Engineer: Which surface does the binder cover on this target, a tautomerase family protein from Ramlibacter?

Analyst: It covers two helices, one acidic and one with a nonpolar patch, and a loop bearing prolines and aspartates. All structures and outcomes here are computed, not measured.

Engineer: The target sequence is MPYVRIELPPVVSKEAAHRIGDAVHEAMVETIAVPPDDKFQLITQHPAGAIVCTPEYLGVKHTERALFIQIFLAPGRTLQQKRALYAMVARDVARAADVSPSDVLISLVETLRENWSFGDGIAHYTL

The starting antibody Fv is VH: QVQLVQSGAEVKKPGSSVKVSCKASGGTLSGRNVSWVRQAPGQGLEWMGWILPIGSSTNYAQKFQGRVIITADESSNTAYMELNSLKSEDTAVYYCAKTIKILGKDGRYSYPLALGIWGQGTMVTVSS VL: DIVLTQTPLSLPVSLGDQASISCRSSQSLLSRYGNSYFHWYLQKPGQSPKLLIYKASNRLSGVPDRFSGSGSGTDFTLKISRVEAEDLGVYFCSQTQYNHTYTFGAGTKLELK

Predicted starting complex, target first:
């Protein structure tokens, strides 16, 4: 079950943030076999100056419209699946946010089954 | 609404190959899986495989592994299914299809993973 | 592999009859949310399959309310409360896995007596 954090610059509207969340979820459903009902998102719009992104890294140029997406998921997806995920997220989020795909930064955090609790203080994936 | 338009009927000899095209119109092919499903005359539906055009990921049904090649060309908005080493039992109508997404009352999409968008079908006849 | 078994394979009816079609899955299709990624299609002669019911019981927009789907897990039913001529054809059940693989039942032909 994936958990998603979406960190948005101040220029992104509440309506666009909604579409961005849907774009990320659709990409996960299409590229990494996430069950469609497994939608867990935290979407935060930050004030001006709160998102700090280097202007260039590994040949990629970034602007003040940069946004960050973290996806926490259980291990086991292949590199091919992850590459498809990054490509689809970058394309569809850029469209929804009206930013360059170069301003869409993505990190996957693979998290062991024992490191999840979905409420009530229970380690649900160990049962 | 996306429409899928397929190439015309084909007659093939055993041992040859066929390549069926599926072009999206009124929308883009990219973003969701394109599946291929066949139906022999008087028979049921049989899923063959899919392609996700972005990243060029594929998944083939075990029965067709090694004989089917599914590709996509995003610039022409077209997917292709190639079936090799044809036999008479490969005589069928071949469909391309895509899943739908549903706009819920809360304004958010749900993804039932149901094939709701179908091409018109391509008859492939394999005979000596 | 998941096998879907439809019964009956042929269902002769008169117009206005109630019709009921069953589909049984070889494995439970129940998700941890209590739903099932199980669907019903109608294929009319000479046409592509048309989606009617998704996730067991949800009618696609434009599908008449005389169609209803029910069931969960292994046993699923499609009912037509009052058969009309436009309802004739072959009905297929289907299931989808999260990796987007599909299986179909063999079909049930709804035809006039």
């Amino acid at each position: 079950m994936p958990y998603v954090r979406i960190e948005l610059p101040p220029v992104v509207s509440k309506e666009a943030a909604h579409r961005i969340g849907d774009a990320v979820h659709e990409a996960m459903v299409e590229t990494i076999a996430v069950p469609p009902d497994d939608k867990f998102q935290l979407i935060t719009q930050h004030p001006a100056g709160a998102i700090v992104c280097t202007p260039e890294y590994l040949g990629v140029k970034h602007t003040e419209r940069a946004l960050f997406i973290q996806i926490f998921l259980a291990p086991g997806r292949t590199l091919q699946q992850k590459r498809a995920l990054y490509a689809m997220v970058a394309r569809d989020v850029a469209r929804a946010a009206d930013v360059s795909p170069s301003d869409v930064l993505i990190s996957l955090v693979e998290t062991l089954r024992e490191n999840w609790s979905f409420g009530d203080g229970i380690a649900h994936y160990t049962l | 609404q996306v429409q899928l338009v397929q190439s015309g009927a084909e007659v093939k000899k055993p041992g040859s190959s066929v390549k069926v095209s599926c072009k999206a119109s009124g929308g883009t092919l990219s973003g969701r899986n394109v599946s291929w499903v066949r139906q022999a005359p008087g028979q049921g539906l049989e899923w063959m495989g899919w392609i996700l055009p972005i990243g060029s990921s594929t998944n083939y049904a075990q029965k067709f592994q090694g004989r089917v090649i599914i590709t996509a060309d995003e610039s022409s908005n077209t997917a292709y299914m190639e079936l090799n080493s044809l036999k008479s039992e490969d005589t069928a109508v071949y469909y391309c299809a895509k899943t739908i997404k549903i706009l819920g009352k809360d304004g958010r999409y749900s993804y039932p993973l149901a094939l709701g968008i179908w091409g018109q079908g391509t008859m492939v006849t394999v005979s000596s | 592999d998941i096998v879907l078994t439809q019964t009956p394979l042929s269902l002769p009816v008169s117009l206005g009859d109630q019709a009921s079609i069953s589909c049984r899955s070889s494995q439970s299709l129940l998700s941890r949310y209590g739903n099932s990624y199980f669907h019903w299609y109608l294929q009319k002669p000479g046409q592509s399959p048309k989606l009617l019911i998704y996730k067991a019981s949800n009618r696609l927009s434009g599908v008449p309310d005389r169609f209803s789907g029910s069931g969960s897990g292994t046993d699923f039913t499609l009912k037509i409360s009052r058969v009309e001529a436009e309802d004739l054809g072959v009905y297929f059940c289907s299931q989808t896995q999260y990796n987007h693989t599909y299986t179909f039942g063999a079909g049930t032909k709804l035809e006039l007596k």

Numbering is sequential along each chain. Binder residues carry VH or VL, and unlabelled ones are the target's. What does the replacement VL H100F do?

Analyst: VL His100 hydrogen-bonds to the Val29 backbone and rests against Glu30. The candidate ranks higher and becomes the current lead. Phenylalanine covers both residues, so nonpolar contact seems worth more here than that bond.

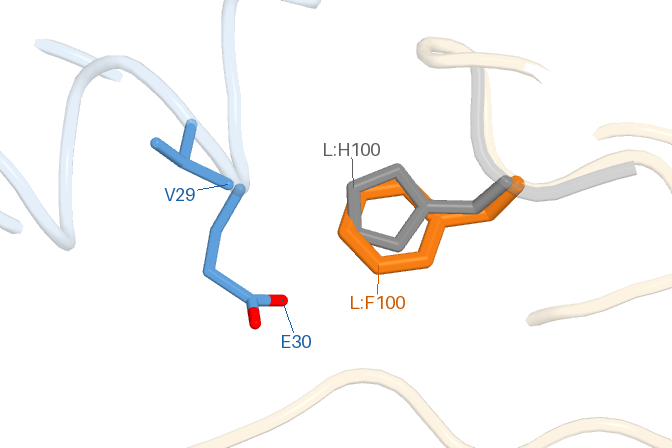
VL H100F beside Val29 and Glu30, with the old side chain gray, the new one orange and target residues blue. These views use one predicted model apiece and draw its polar contacts as dashes; the discussion ignores those that don't recur across predictions.

Engineer: What about VH R32L with VL Y98S?

Analyst: VH Arg32 grazes Glu30, while VL Tyr98 lies across Ala33, Pro35 and Pro36. Predicted affinity is far lower. Leucine contacts Glu30, but serine hardly reaches Pro35, the pose shifts and hydrogen bonds to Arg91 disappear. Uncovering the prolines may contribute.

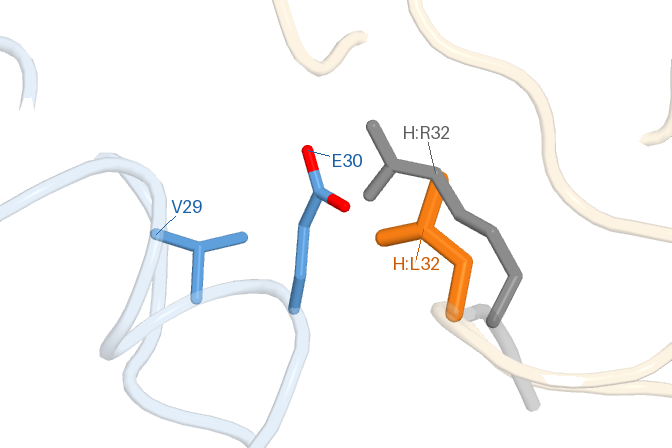
VH R32L near Val29 and Glu30, with the old binder overlaid on the new pose.

Engineer: And VH S30W/L113F?

Analyst: VH Ser30 hydrogen-bonds to Arg91, and VH Leu113 touches Pro36. This candidate ranks far lower. No reliable pose emerges, so crowding by the larger rings is only a guess.

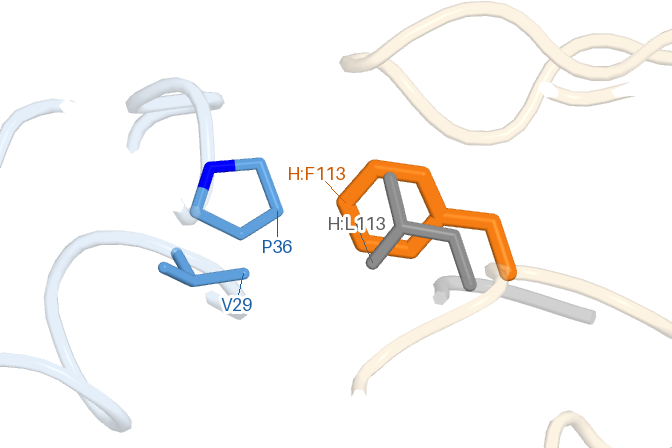
VH L113F with Val29 and Pro36.

Engineer: How does VH K101F fare?

Analyst: VH Lys101 forms a salt bridge with Glu26. The replacement is inferior by the score. Phenylalanine still touches Glu26 but cannot pair with its charge, and VH Tyr111 loses its hydrogen bond there, moving toward Val29 and Glu30. Both losses probably matter.

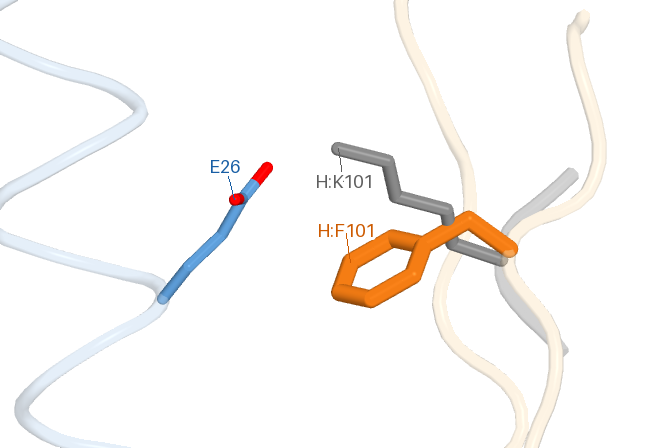
VH K101F beside Glu26.

Engineer: What happens with VL Y98T/F100Y?

Analyst: VL Tyr98 covers Ala33 and both prolines, and VL Phe100 covers Val29 and Glu30. The pair ranks far lower. Threonine reaches only Pro35, and the new tyrosine hydrogen-bonds to Glu30 but leaves Val29. Reduced nonpolar contact at either site could be responsible.

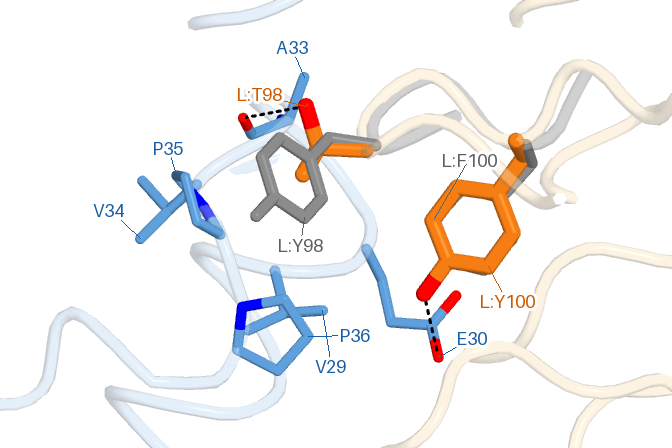
VL Y98T/F100Y around Val29, Glu30, Ala33, Pro35 and Pro36.

Engineer: What about VH S57L/R108E?

Analyst: VH Ser57 only brushes Gln80 and Ala84, and VH Arg108 has no persistent contact in the current lead. Predicted affinity is higher, and both replacements carry forward. Leucine nestles against Thr31, Gln80, Gln81 and Ala84, while glutamate pairs with Lys39 despite nearby Asp22. Either the added packing or the salt bridge could explain the gain.

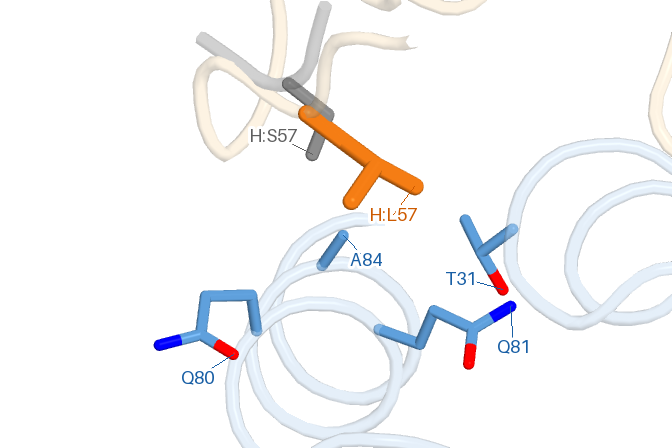
VH S57L among Thr31, Gln80, Gln81 and Ala84.

Engineer: How about VL Y98E/N99D?

Analyst: VL Tyr98 spans Ala33 and the prolines, while VL Asn99 skims Ala33. The candidate is inferior by the score. Glutamate keeps only Pro35, and aspartate stays peripheral. Losing the ring may hurt, as may adding negative charge near an acidic surface.

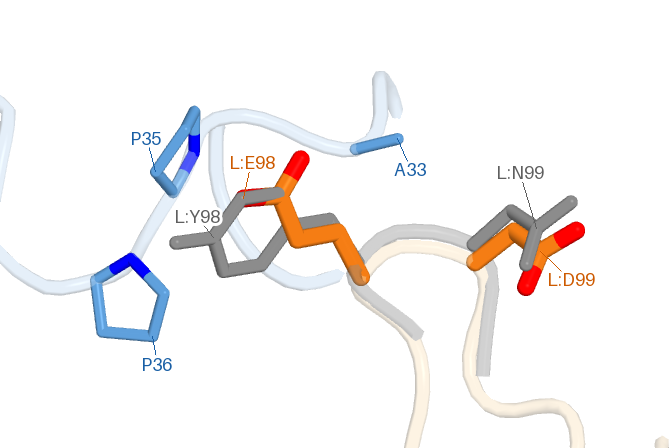
VL Y98E/N99D near Ala33, Pro35 and Pro36.

Engineer: And VH E108R with VL F100A?

Analyst: VH Glu108 pairs with Lys39, and VL Phe100 sits on Val29 and Glu30. Predicted affinity is much lower. Neither new residue holds a contact, so the lost salt bridge and lost packing are both suspects.

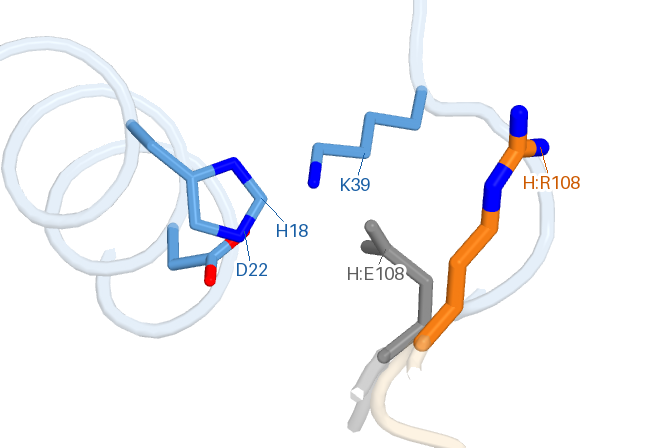
VH E108R near His18, Asp22 and Lys39.

Engineer: What does VH G31R/N33K do?

Analyst: VH Gly31 lies loosely by Glu26, Glu30, Met88 and Arg91, and the VH Asn33 backbone hydrogen-bonds to Glu30. The candidate ranks about level, so the current lead stays. Lysine keeps that bond and adds a salt bridge to Glu30, while arginine pairs with Asp92 but approaches Arg95. Repulsion and the cost of shedding water may cancel the gains.

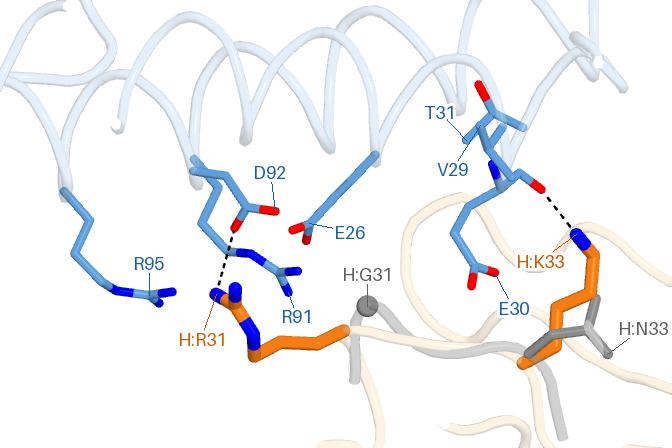
VH G31R/N33K with Glu26, Glu30, Arg91, Asp92 and Arg95.

Engineer: What about VH G31L/G55L?

Analyst: VH Gly31 has those same faint contacts, and VH Gly55 just reaches Ala84. This is far inferior by the score. The pose shifts, with VH Leu31 grazing Thr78 and the VH Leu55 backbone bonding to Arg113. Hydrogen bonds to Glu30 and Arg91 are lost, perhaps because one or both leucines cannot fit the original arrangement.

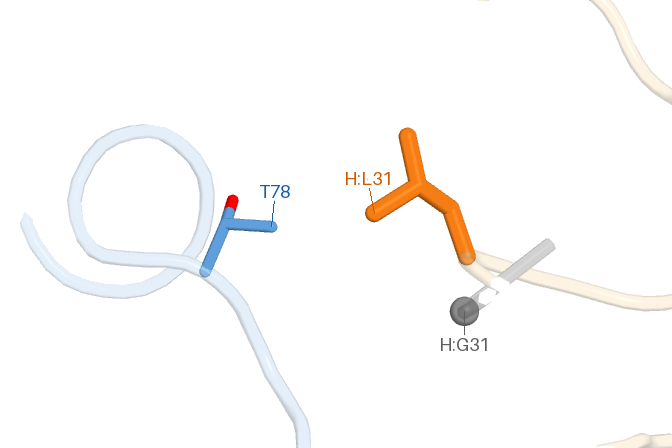
VH G31L near Thr78, with the old binder overlaid on the new pose.

Engineer: And VH G31D/S110R?

Analyst: VH Gly31 is at the interface's edge, and VH Ser110 has no lasting contact. The candidate ranks higher and becomes the current lead. Aspartate only skims Glu26, Met88 and Arg91, and arginine holds nothing. VH Ser30 regains a backbone bond to Arg91, but salt bridges vanish elsewhere, so the contacts do not explain the gain.

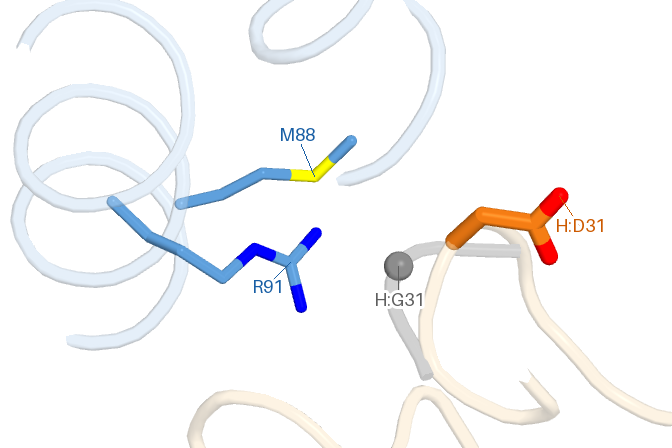
VH G31D beside Met88 and Arg91.

Engineer: How does VH L57F with VL Y33W compare?

Analyst: VH Leu57 contacts Thr31, Gln80, Gln81 and Ala84, while VL Tyr33 hydrogen-bonds to Asp38 and the Asp37 backbone. Predicted affinity is lower. Phenylalanine misses Thr31, and tryptophan lies against Pro35 and the aspartates without those bonds. Extra bulk apparently does not make up for these losses.

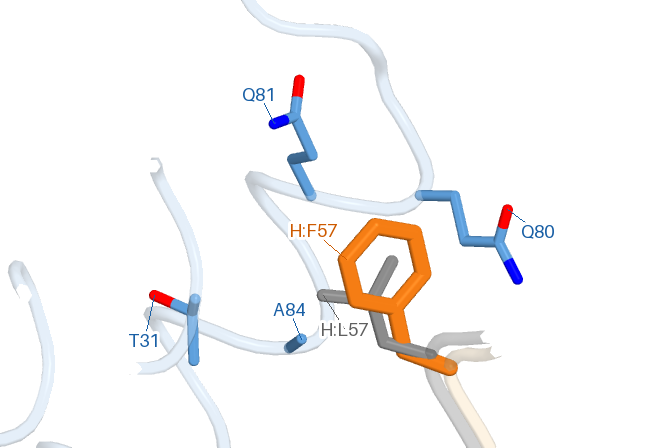
VH L57F with Thr31, Gln80, Gln81 and Ala84.

Engineer: What about VH I54E/K101H?

Analyst: VH Ile54 rests on Ala87, Met88 and Arg91, and VH Lys101 pairs with Glu26. This ranks far lower. Glutamate gains a salt bridge to Arg91 but puts charge on a largely nonpolar patch. Histidine offers Glu26 a hydrogen bond in place of a salt bridge, and VH Asn33 lets go of Glu30. Any of these could be costly.

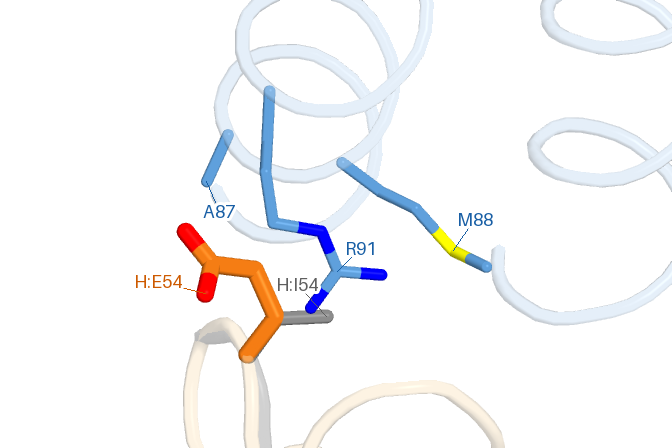
VH I54E against Ala87, Met88 and Arg91.

Engineer: And VH N33H/L57S?

Analyst: VH Asn33 bonds to Glu30 through backbone and side chain, and VH Leu57 fills the site by Thr31 and Ala84. The pair is inferior by the score. Histidine engages Glu30 more extensively, whereas serine retains only Gln80, making lost packing the likelier cause.

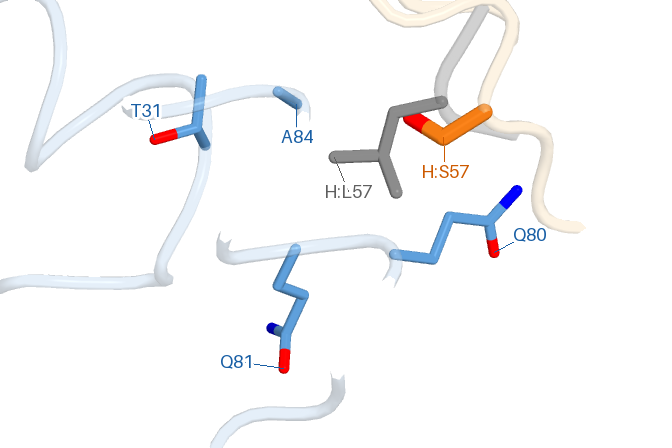
VH L57S with Thr31, Gln80, Gln81 and Ala84.

Engineer: What happens with VH R32F/N33D?

Analyst: VH Arg32 leans on Glu30, and VH Asn33 hydrogen-bonds to it. Predicted affinity is lower. Phenylalanine finds no stable partner, and aspartate swaps those bonds for a like charge near Glu30. Repulsion plausibly contributes, even though VH Asp31 now pairs with Arg91 and Arg95.

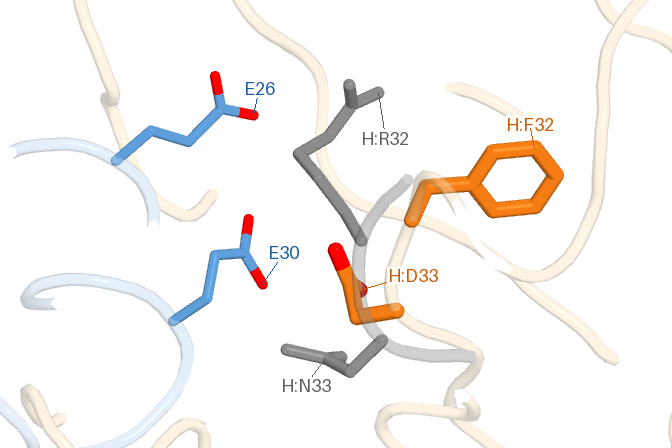
VH R32F/N33D near Glu26 and Glu30.

Engineer: How about VH Y111L with VL Y37F?

Analyst: VH Tyr111 touches Glu26 and Pro36, while VL Tyr37 touches Pro36 and hydrogen-bonds to Asp37. Predicted affinity is essentially unchanged, and the current lead stays. Both new residues keep Pro36, and leucine adds Val29. The bond to Asp37 may be dispensable or offset by new packing.

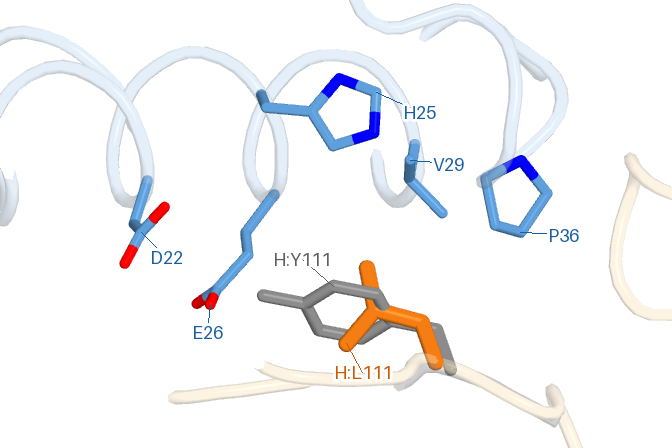
VH Y111L with Asp22, His25, Glu26, Val29 and Pro36.

Engineer: And VH D31G with VL F100S?

Analyst: VH Asp31 has only glancing contacts, and VL Phe100 covers Val29 and Glu30. The candidate ranks far lower. Glycine remains marginal, serine loses contact, and the VH Ser30 backbone bond to Arg91 goes. The missing ring is a likely cause, though undoing the aspartate may contribute.

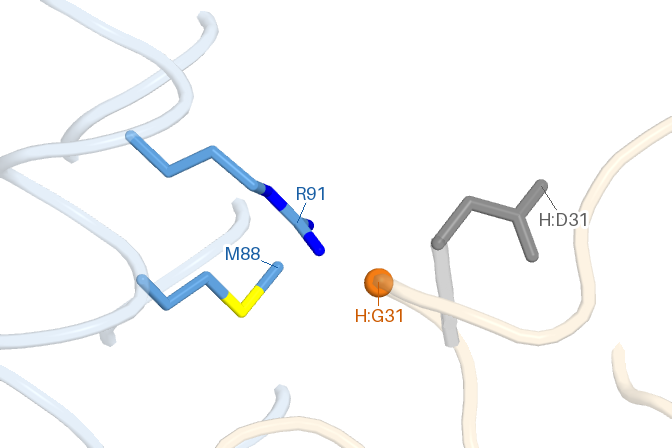
VH D31G beside Met88 and Arg91.

Engineer: Which design is best overall?

Analyst: It combines VH G31D/S57L/R108E/S110R with VL H100F. It ranks far higher than the start, and its interface is predicted with confidence.

Its sequence is VH: QVQLVQSGAEVKKPGSSVKVSCKASGGTLSDRNVSWVRQAPGQGLEWMGWILPIGSLTNYAQKFQGRVIITADESSNTAYMELNSLKSEDTAVYYCAKTIKILGKDGEYRYPLALGIWGQGTMVTVSS VL: DIVLTQTPLSLPVSLGDQASISCRSSQSLLSRYGNSYFHWYLQKPGQSPKLLIYKASNRLSGVPDRFSGSGSGTDFTLKISRVEAEDLGVYFCSQTQYNFTYTFGAGTKLELK

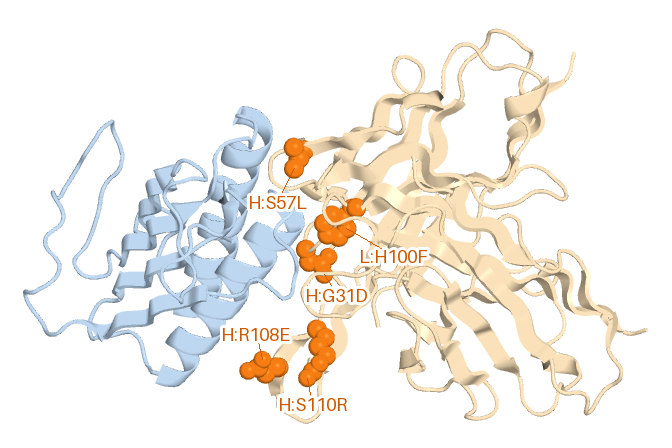
The final complex, with the target pale blue, the binder pale orange and changed side chains as orange spheres.

Engineer: So what does this target want from a binder?

Analyst: The predictions favor nonpolar cover with well-placed polar partners. That means phenylalanine at VL 100 over Val29 and Glu30, tyrosine at VL 98 over the prolines, isoleucine at VH 54 on Ala87 and Met88, and leucine at VH 57 between Thr31 and Ala84. They also favor lysine at VH 101 for Glu26, and hydrogen bonds from VH Asn33 to Glu30, VH Ser30 to Arg91 and VL Tyr33 to the loop aspartates.

They disfavor shrinking VL 98, VL 100 or VH 57, placing acids at VH 33 or VH 54, and adding bulk at VH 30 and 113 or leucines at VH 31 and 55. Only the preferences for VL Phe100 and VH Lys101 rest on single replacements, so the others are less certain.